A binder for this site on a BrnT family toxin must cover greasy and aromatic side chains while accommodating the acidic groups and exposed backbone among them. The binder here is a nanobody, numbered sequentially along its chain. All structures and binding outcomes are computed predictions, not assay results.

Target: MDNSNFDWDDANILHLAEHQVSPEEAEEVVLGDPMELQFAKSAQGEDRWEYLGETVPGRFLLVVISMRGEKVRVVTAYEPIRRLKLIYLRFRQETNERF

Starting nanobody, the first lead: QVQLQESGGGLVQAGGSLRLSCAASGSAFLVFPPGWYRQAPGKEREFVAGIRRLGRTNYADSVKGRFTISRDNAKNTVYLQMNSLKPEDTAVYYCAVLQLTFFSGGKLPASDVLYWGQGTQVTVSS

Predicted structure:
């Protein structure tokens, strides 16, 4: 796992493990030019971004991040419902036609 | 806190070239695509160029073939090489990081920018 660009600690590592996601899988999604599904503020005023993407082997994940200082904090990650995969496949087609 | 620092602006004769640089102080270029916008006097900020981490680029039609965006991930830096400059390229150029949501419609309006640099003036004289 990359501790220079990502803010990993036991709390978020263990939280991801509850969804059977490793830190490396979340990093692969974030670094793979993912689809941004949503931008949201939390109740504590911390901004969050929701991404859809694939790990290098092709596992489809939703990854939620925040920015903590100059590092990326992975808040949660999990395998999303089928509807989100259909949206992601449409995005991938449209990215080939636009940016 | 992410900060963007532009450099490389200045005065140049028409037909000349300039290279803009923008360094980021954090991990924003890992996650959010960097880009360049510009604002000419009396006009709105407009998209110029953007680049994704894996290398896909996008350019405004007015600059295609003359401007090249590139990035150096090791230096957290994005570049805009501007060739064949014209007086109508005169503007303040802003480094930006973009939020490219699926539902934004893909037009890259300035309202989709998460962080702005301070801007650097480019002036092209005839």

## Variant 1

Does A28V/L114I bind better or worse than the current lead?

Prediction: Worse; binding drops. Binder position 28 in CDR1 makes no lasting contact either way, and Ile114 in CDR3 meets target Trp49 as leucine did. Binder Gln99 loses target Glu36 and Phe39, so the cost may be indirect.

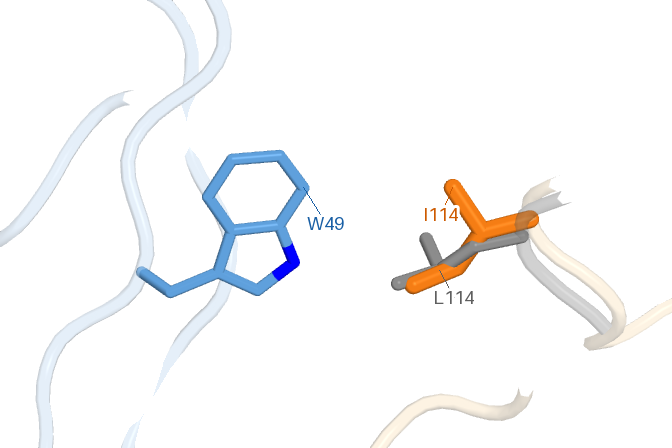
L114I beside target Trp49, with the old side chain gray, the new one orange and target residues blue. Here and below, any dashes link polar atoms that lie close in one sampled model; the description keeps to bonds found in a majority of the models.

## Variant 2

Does S27A/L100F leave binding unchanged?

Prediction: No, binding goes up. In CDR1, Ala27 gives up serine's side-chain hydrogen bonds but rests against target Asn5 and keeps the backbone bond to target Glu70. In CDR3, Phe100 meets target Phe39, whereas leucine lay against target Phe99. Binder Arg52 gains a salt bridge to target Glu36. Aromatic packing and charge pairing may both help, and both substitutions carry forward.

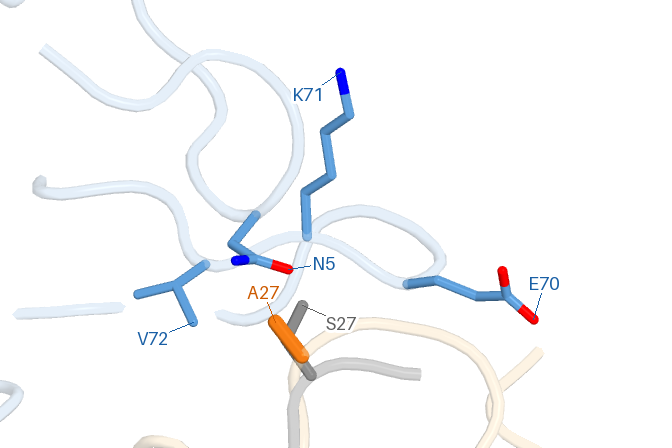
S27A with target Asn5, Glu70, Lys71 and Val72.

## Variant 3

Where does Q99Y/F100L stand relative to the current lead?

Prediction: Far behind. Binder Tyr99 trades glutamine's hydrogen bond to target Trp49 for packing against that ring and target Phe39. Binder Leu100 lies against target Glu36 instead of Phe39. The binder's Arg52 salt bridge disappears, perhaps leaving that acid poorly compensated.

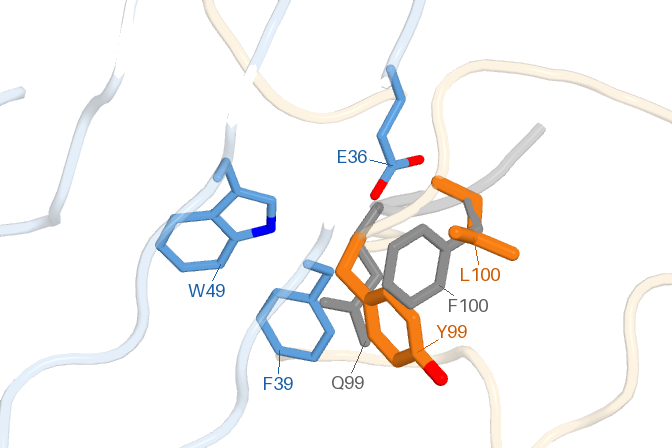
Q99Y/F100L with target Glu36, Phe39 and Trp49.

## Variant 4

Would Q99Y alone disrupt binding?

Prediction: Yes, severely. Binder Tyr99 loses the hydrogen bond to target Trp49 and lies against only Glu36, while binder Thr101 loses its backbone bond to that glutamate. The larger ring seems to fit poorly in this loop as it stands.

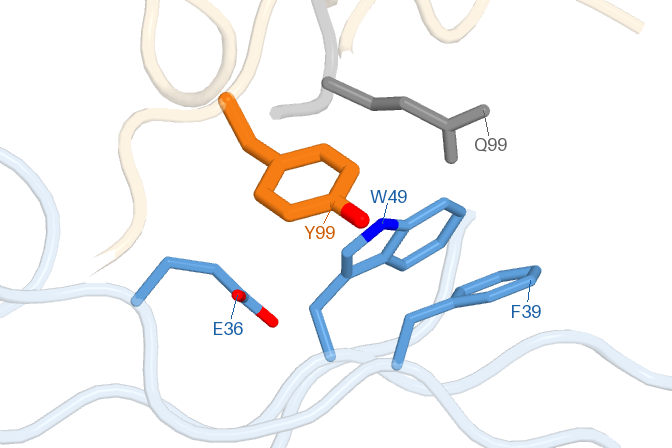
Q99Y with target Glu36, Phe39 and Trp49.

## Variant 5

Is L54S/N58D an upgrade or a downgrade?

Prediction: A large downgrade. In CDR2, Ser54 hydrogen-bonds to target Asp33 but forfeits leucine's packing against target Gly32 and Asp33. Binder Asp58 loses asparagine's contact with target Phe99. Lost packing and added negative charge near an acidic surface are both plausible causes.

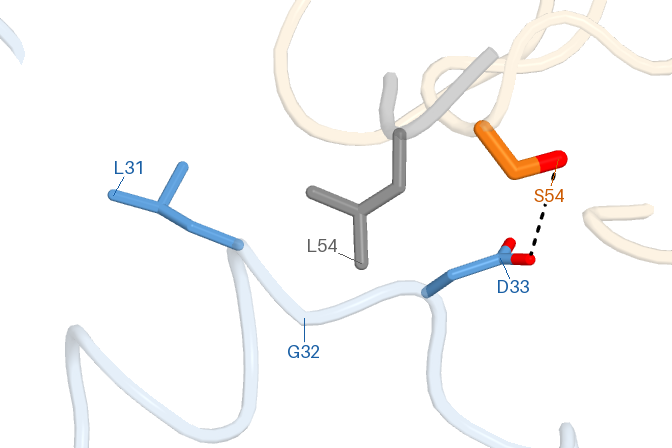
L54S with target Leu31, Gly32 and Asp33.

## Variant 6

Does R56G bind better or worse than the current lead?

Prediction: Worse. Arg56 in CDR2 hydrogen-bonds to the backbone of target Thr95 and Arg98 and lies against target Asn96 and Phe99. Glycine only grazes Phe99, suggesting that the long side chain helps hold the target's tail.

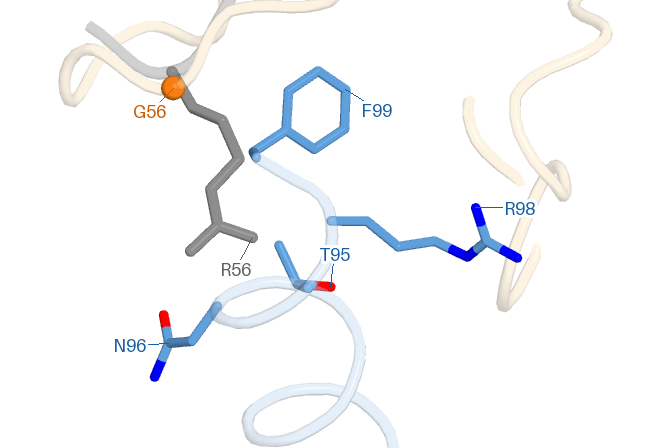
R56G with target Thr95, Asn96, Arg98 and Phe99.

## Variant 7

Does P33L leave binding unchanged?

Prediction: No, binding falls sharply. Pro33 in CDR1 rests against target Phe99, a contact leucine fails to keep. Binder Val31 also loses target Tyr51, so proline's rigid ring may help shape the loop.

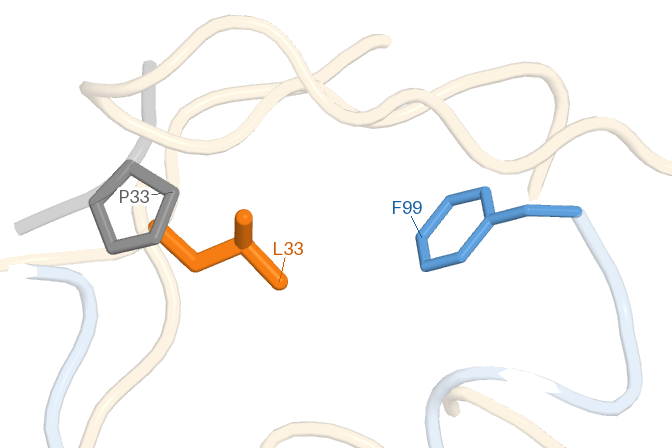
P33L beside target Phe99.

## Variant 8

Where does F32Y/G50A stand relative to the current lead?

Prediction: Behind it. Tyr32 in CDR1 retains phenylalanine's contacts with target Trp49 and Met67 and adds a hydrogen bond to target Asp47. Ala50 in CDR2 meets target Phe99 more fully than glycine did. However, the binder shifts and loses its Arg52 salt bridge, which may outweigh these local gains.

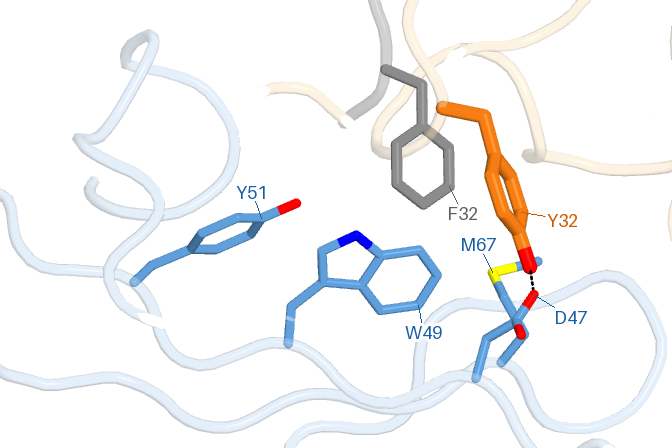
F32Y with target Asp47, Trp49, Tyr51 and Met67.

## Variant 9

Would N58D/T101S disrupt binding?

Prediction: Yes, badly. Binder Asp58 again loses target Phe99. In CDR3, Thr101 hydrogen-bonds to target Glu36 and touches Phe99, whereas serine merely brushes Glu36. Threonine's methyl may help position its hydroxyl. Both N58D variants fare poorly, though neither isolates that substitution.

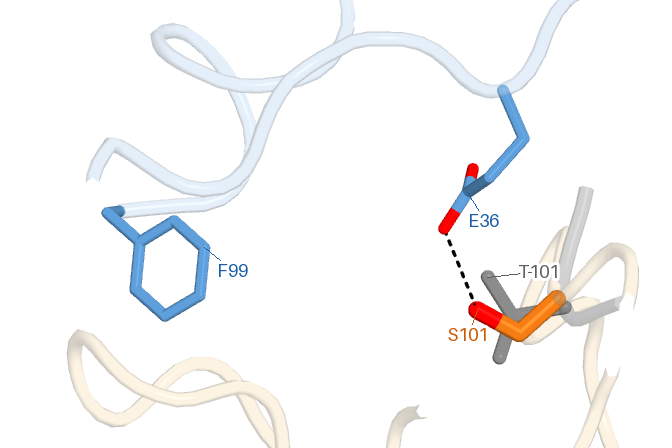
T101S with target Glu36 and Phe99.

## Variant 10

Is R53N/F102M an upgrade or a downgrade?

Prediction: A downgrade. Asn53 in CDR2 preserves arginine's hydrogen bonds to target Leu31 and Asp33 but not its packing against Leu31. In CDR3, Phe102 contacts target Glu36, Phe91, Thr95 and Phe99, while methionine finds no lasting hold. A flexible chain may be a poor replacement for that flat ring.

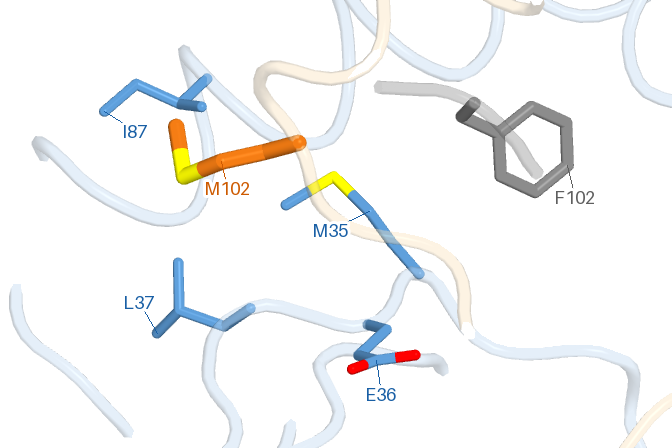
F102M with target Met35, Glu36, Leu37 and Ile87, the old binder overlaid on the new pose.

## Variant 11

Does P33M/Q99S bind better or worse than the current lead?

Prediction: Worse. Binder Met33, like leucine before it, loses proline's contact with target Phe99. Binder Ser99 hydrogen-bonds to target Glu36 instead of Trp49, and the binder's Arg52 salt bridge goes. The result fits a preference for proline, although serine may share the blame.

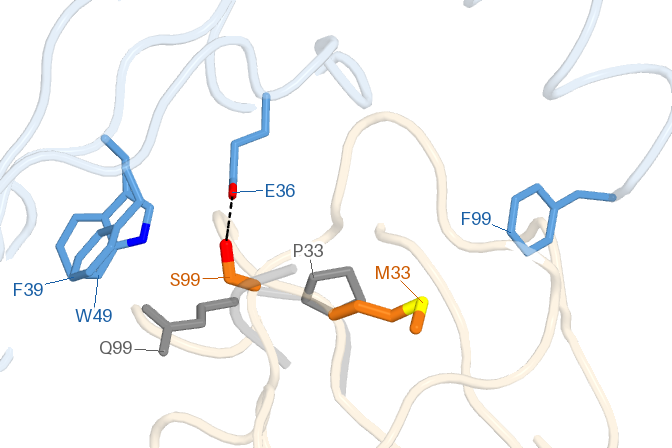
P33M/Q99S with target Glu36, Phe39, Trp49 and Phe99.

## Variant 12

Does L98I/Q99Y leave binding unchanged?

Prediction: No, binding goes up. In CDR3, Ile98 touches target Phe99 more lightly than leucine did. Binder Tyr99, replacing glutamine's bond to Trp49, now nestles among target Glu36, Gln38, Phe39, Trp49 and Tyr51 and hydrogen-bonds to the backbone of Leu37, Gln38 and Glu50.

Since Q99Y alone is predicted to bind far worse, L98I makes the difference to this tyrosine. Its branching close to the backbone may redirect the loop so that both ring and hydroxyl find partners. Both substitutions carry forward.

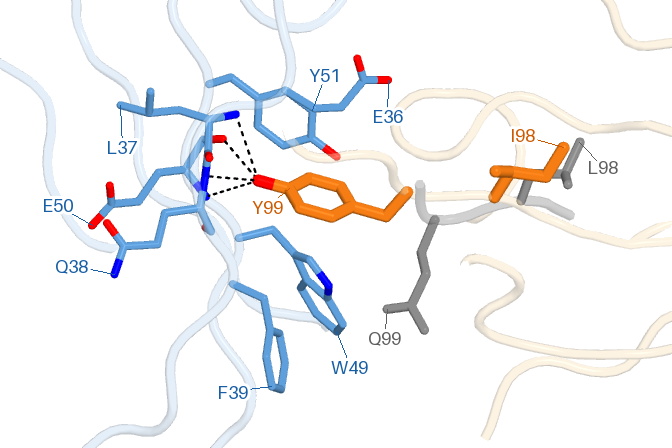
L98I/Q99Y with target Glu36 through Phe39 and Trp49 through Tyr51.

## Variant 13

Where does R52L/L114N stand relative to the current lead?

Prediction: Far behind. In CDR2, Leu52 still touches target Asp33 and Phe99 but cannot reproduce arginine's salt bridge to Glu36 or hydrogen bond to the Phe99 backbone. Binder Asn114 only skims target Trp49, which leucine covered. Each substitution appears mismatched to its partner's chemistry.

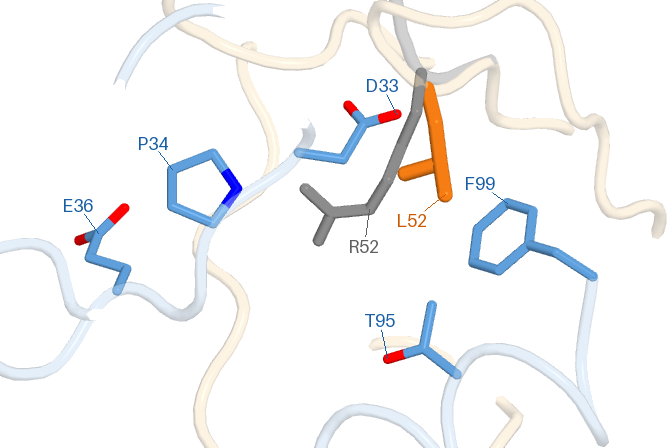
R52L with target Asp33, Pro34, Glu36, Thr95 and Phe99.

## Variant 14

Would I51S/Y115K disrupt binding?

Prediction: Yes, severely. Position 51 in CDR2 only grazes target Phe99 before and after, and Lys115 in CDR3 loses tyrosine's faint contact with target Trp49. Binder Arg53 and Leu54 lose their backbone bonds to target Asp33, suggesting that the replaced residues support the loops from within.

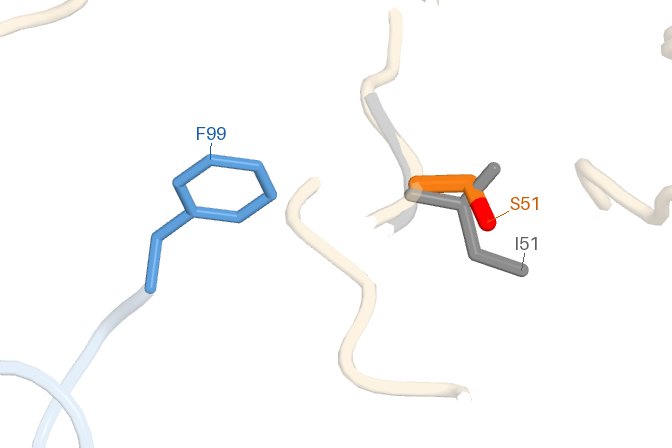
I51S near target Phe99.

## Variant 15

Is P109S an upgrade or a downgrade?

Prediction: An upgrade. Neither proline nor serine at this CDR3 position has a lasting target contact. Binder Arg56 gains a hydrogen bond to the backbone of target Arg98, but the contacts do not explain how. P109S carries forward.

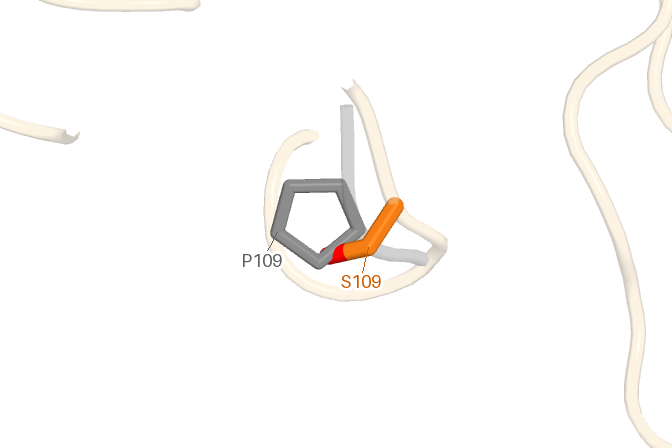
P109S, with no target residue close enough to draw.

## Variant 16

Does Y99Q/T101S bind better or worse than the current lead?

Prediction: Worse. Binder Gln99 still touches target Phe39 and Trp49 but loses tyrosine's wider packing and its bonds to the target backbone. Binder Ser101 loosens threonine's contacts with target Glu36 and Leu37 and drops its backbone bond to target Arg98. Either loss could account for the decline.

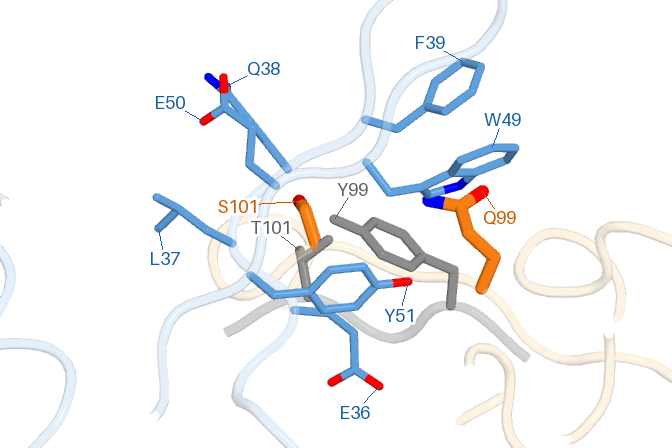
Y99Q/T101S with target Glu36 through Phe39 and Trp49 through Tyr51.

## What this target wants

The best design is variant 15, carrying S27A/L98I/Q99Y/L100F/P109S. It is predicted to bind far better than the start, with a confidently modelled interface.

Final sequence: QVQLQESGGGLVQAGGSLRLSCAASGAAFLVFPPGWYRQAPGKEREFVAGIRRLGRTNYADSVKGRFTISRDNAKNTVYLQMNSLKPEDTAVYYCAVIYFTFFSGGKLSASDVLYWGQGTQVTVSS

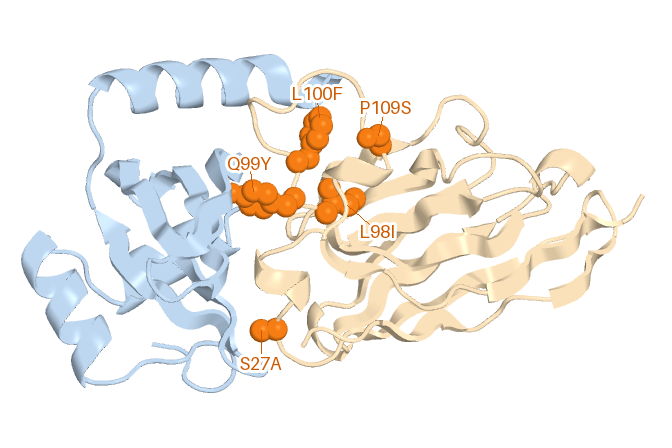
The whole final complex, with the target pale blue, the binder pale orange and side chains that differ from the start as orange spheres.

The predictions favor nonpolar cover for the target's strands, supplied by binder Val31 against Ile65 and Val72, Phe32 against Trp49 and Met67, and Leu114 against Trp49. In CDR3, they favor Tyr99 together with Ile98, Thr101 against target Glu36 and Leu37, and an aromatic ring at 102 against target Met35, Ile87, Arg90 and Phe91.

At the acidic patch, they favor binder Arg52 pairing with target Glu36, while binder Arg53 and Leu54 offer backbone hydrogen bonds to target Asp33. The target's tail is held by binder Arg56 at the Arg98 backbone, and by binder Pro33, Asn58, Phe100 and Leu108 around target Phe99.

On the binder, the predictions argue against replacing Pro33, removing the Arg56 side chain or introducing Tyr99 beside Leu98. Less certainly, since these changes come in pairs, they discourage an acid at 58, a neutral residue at 52, serine at 51, 54 or 101, and methionine at 102. Residues with little target contact also deserve care, as they may set the shape of the loops.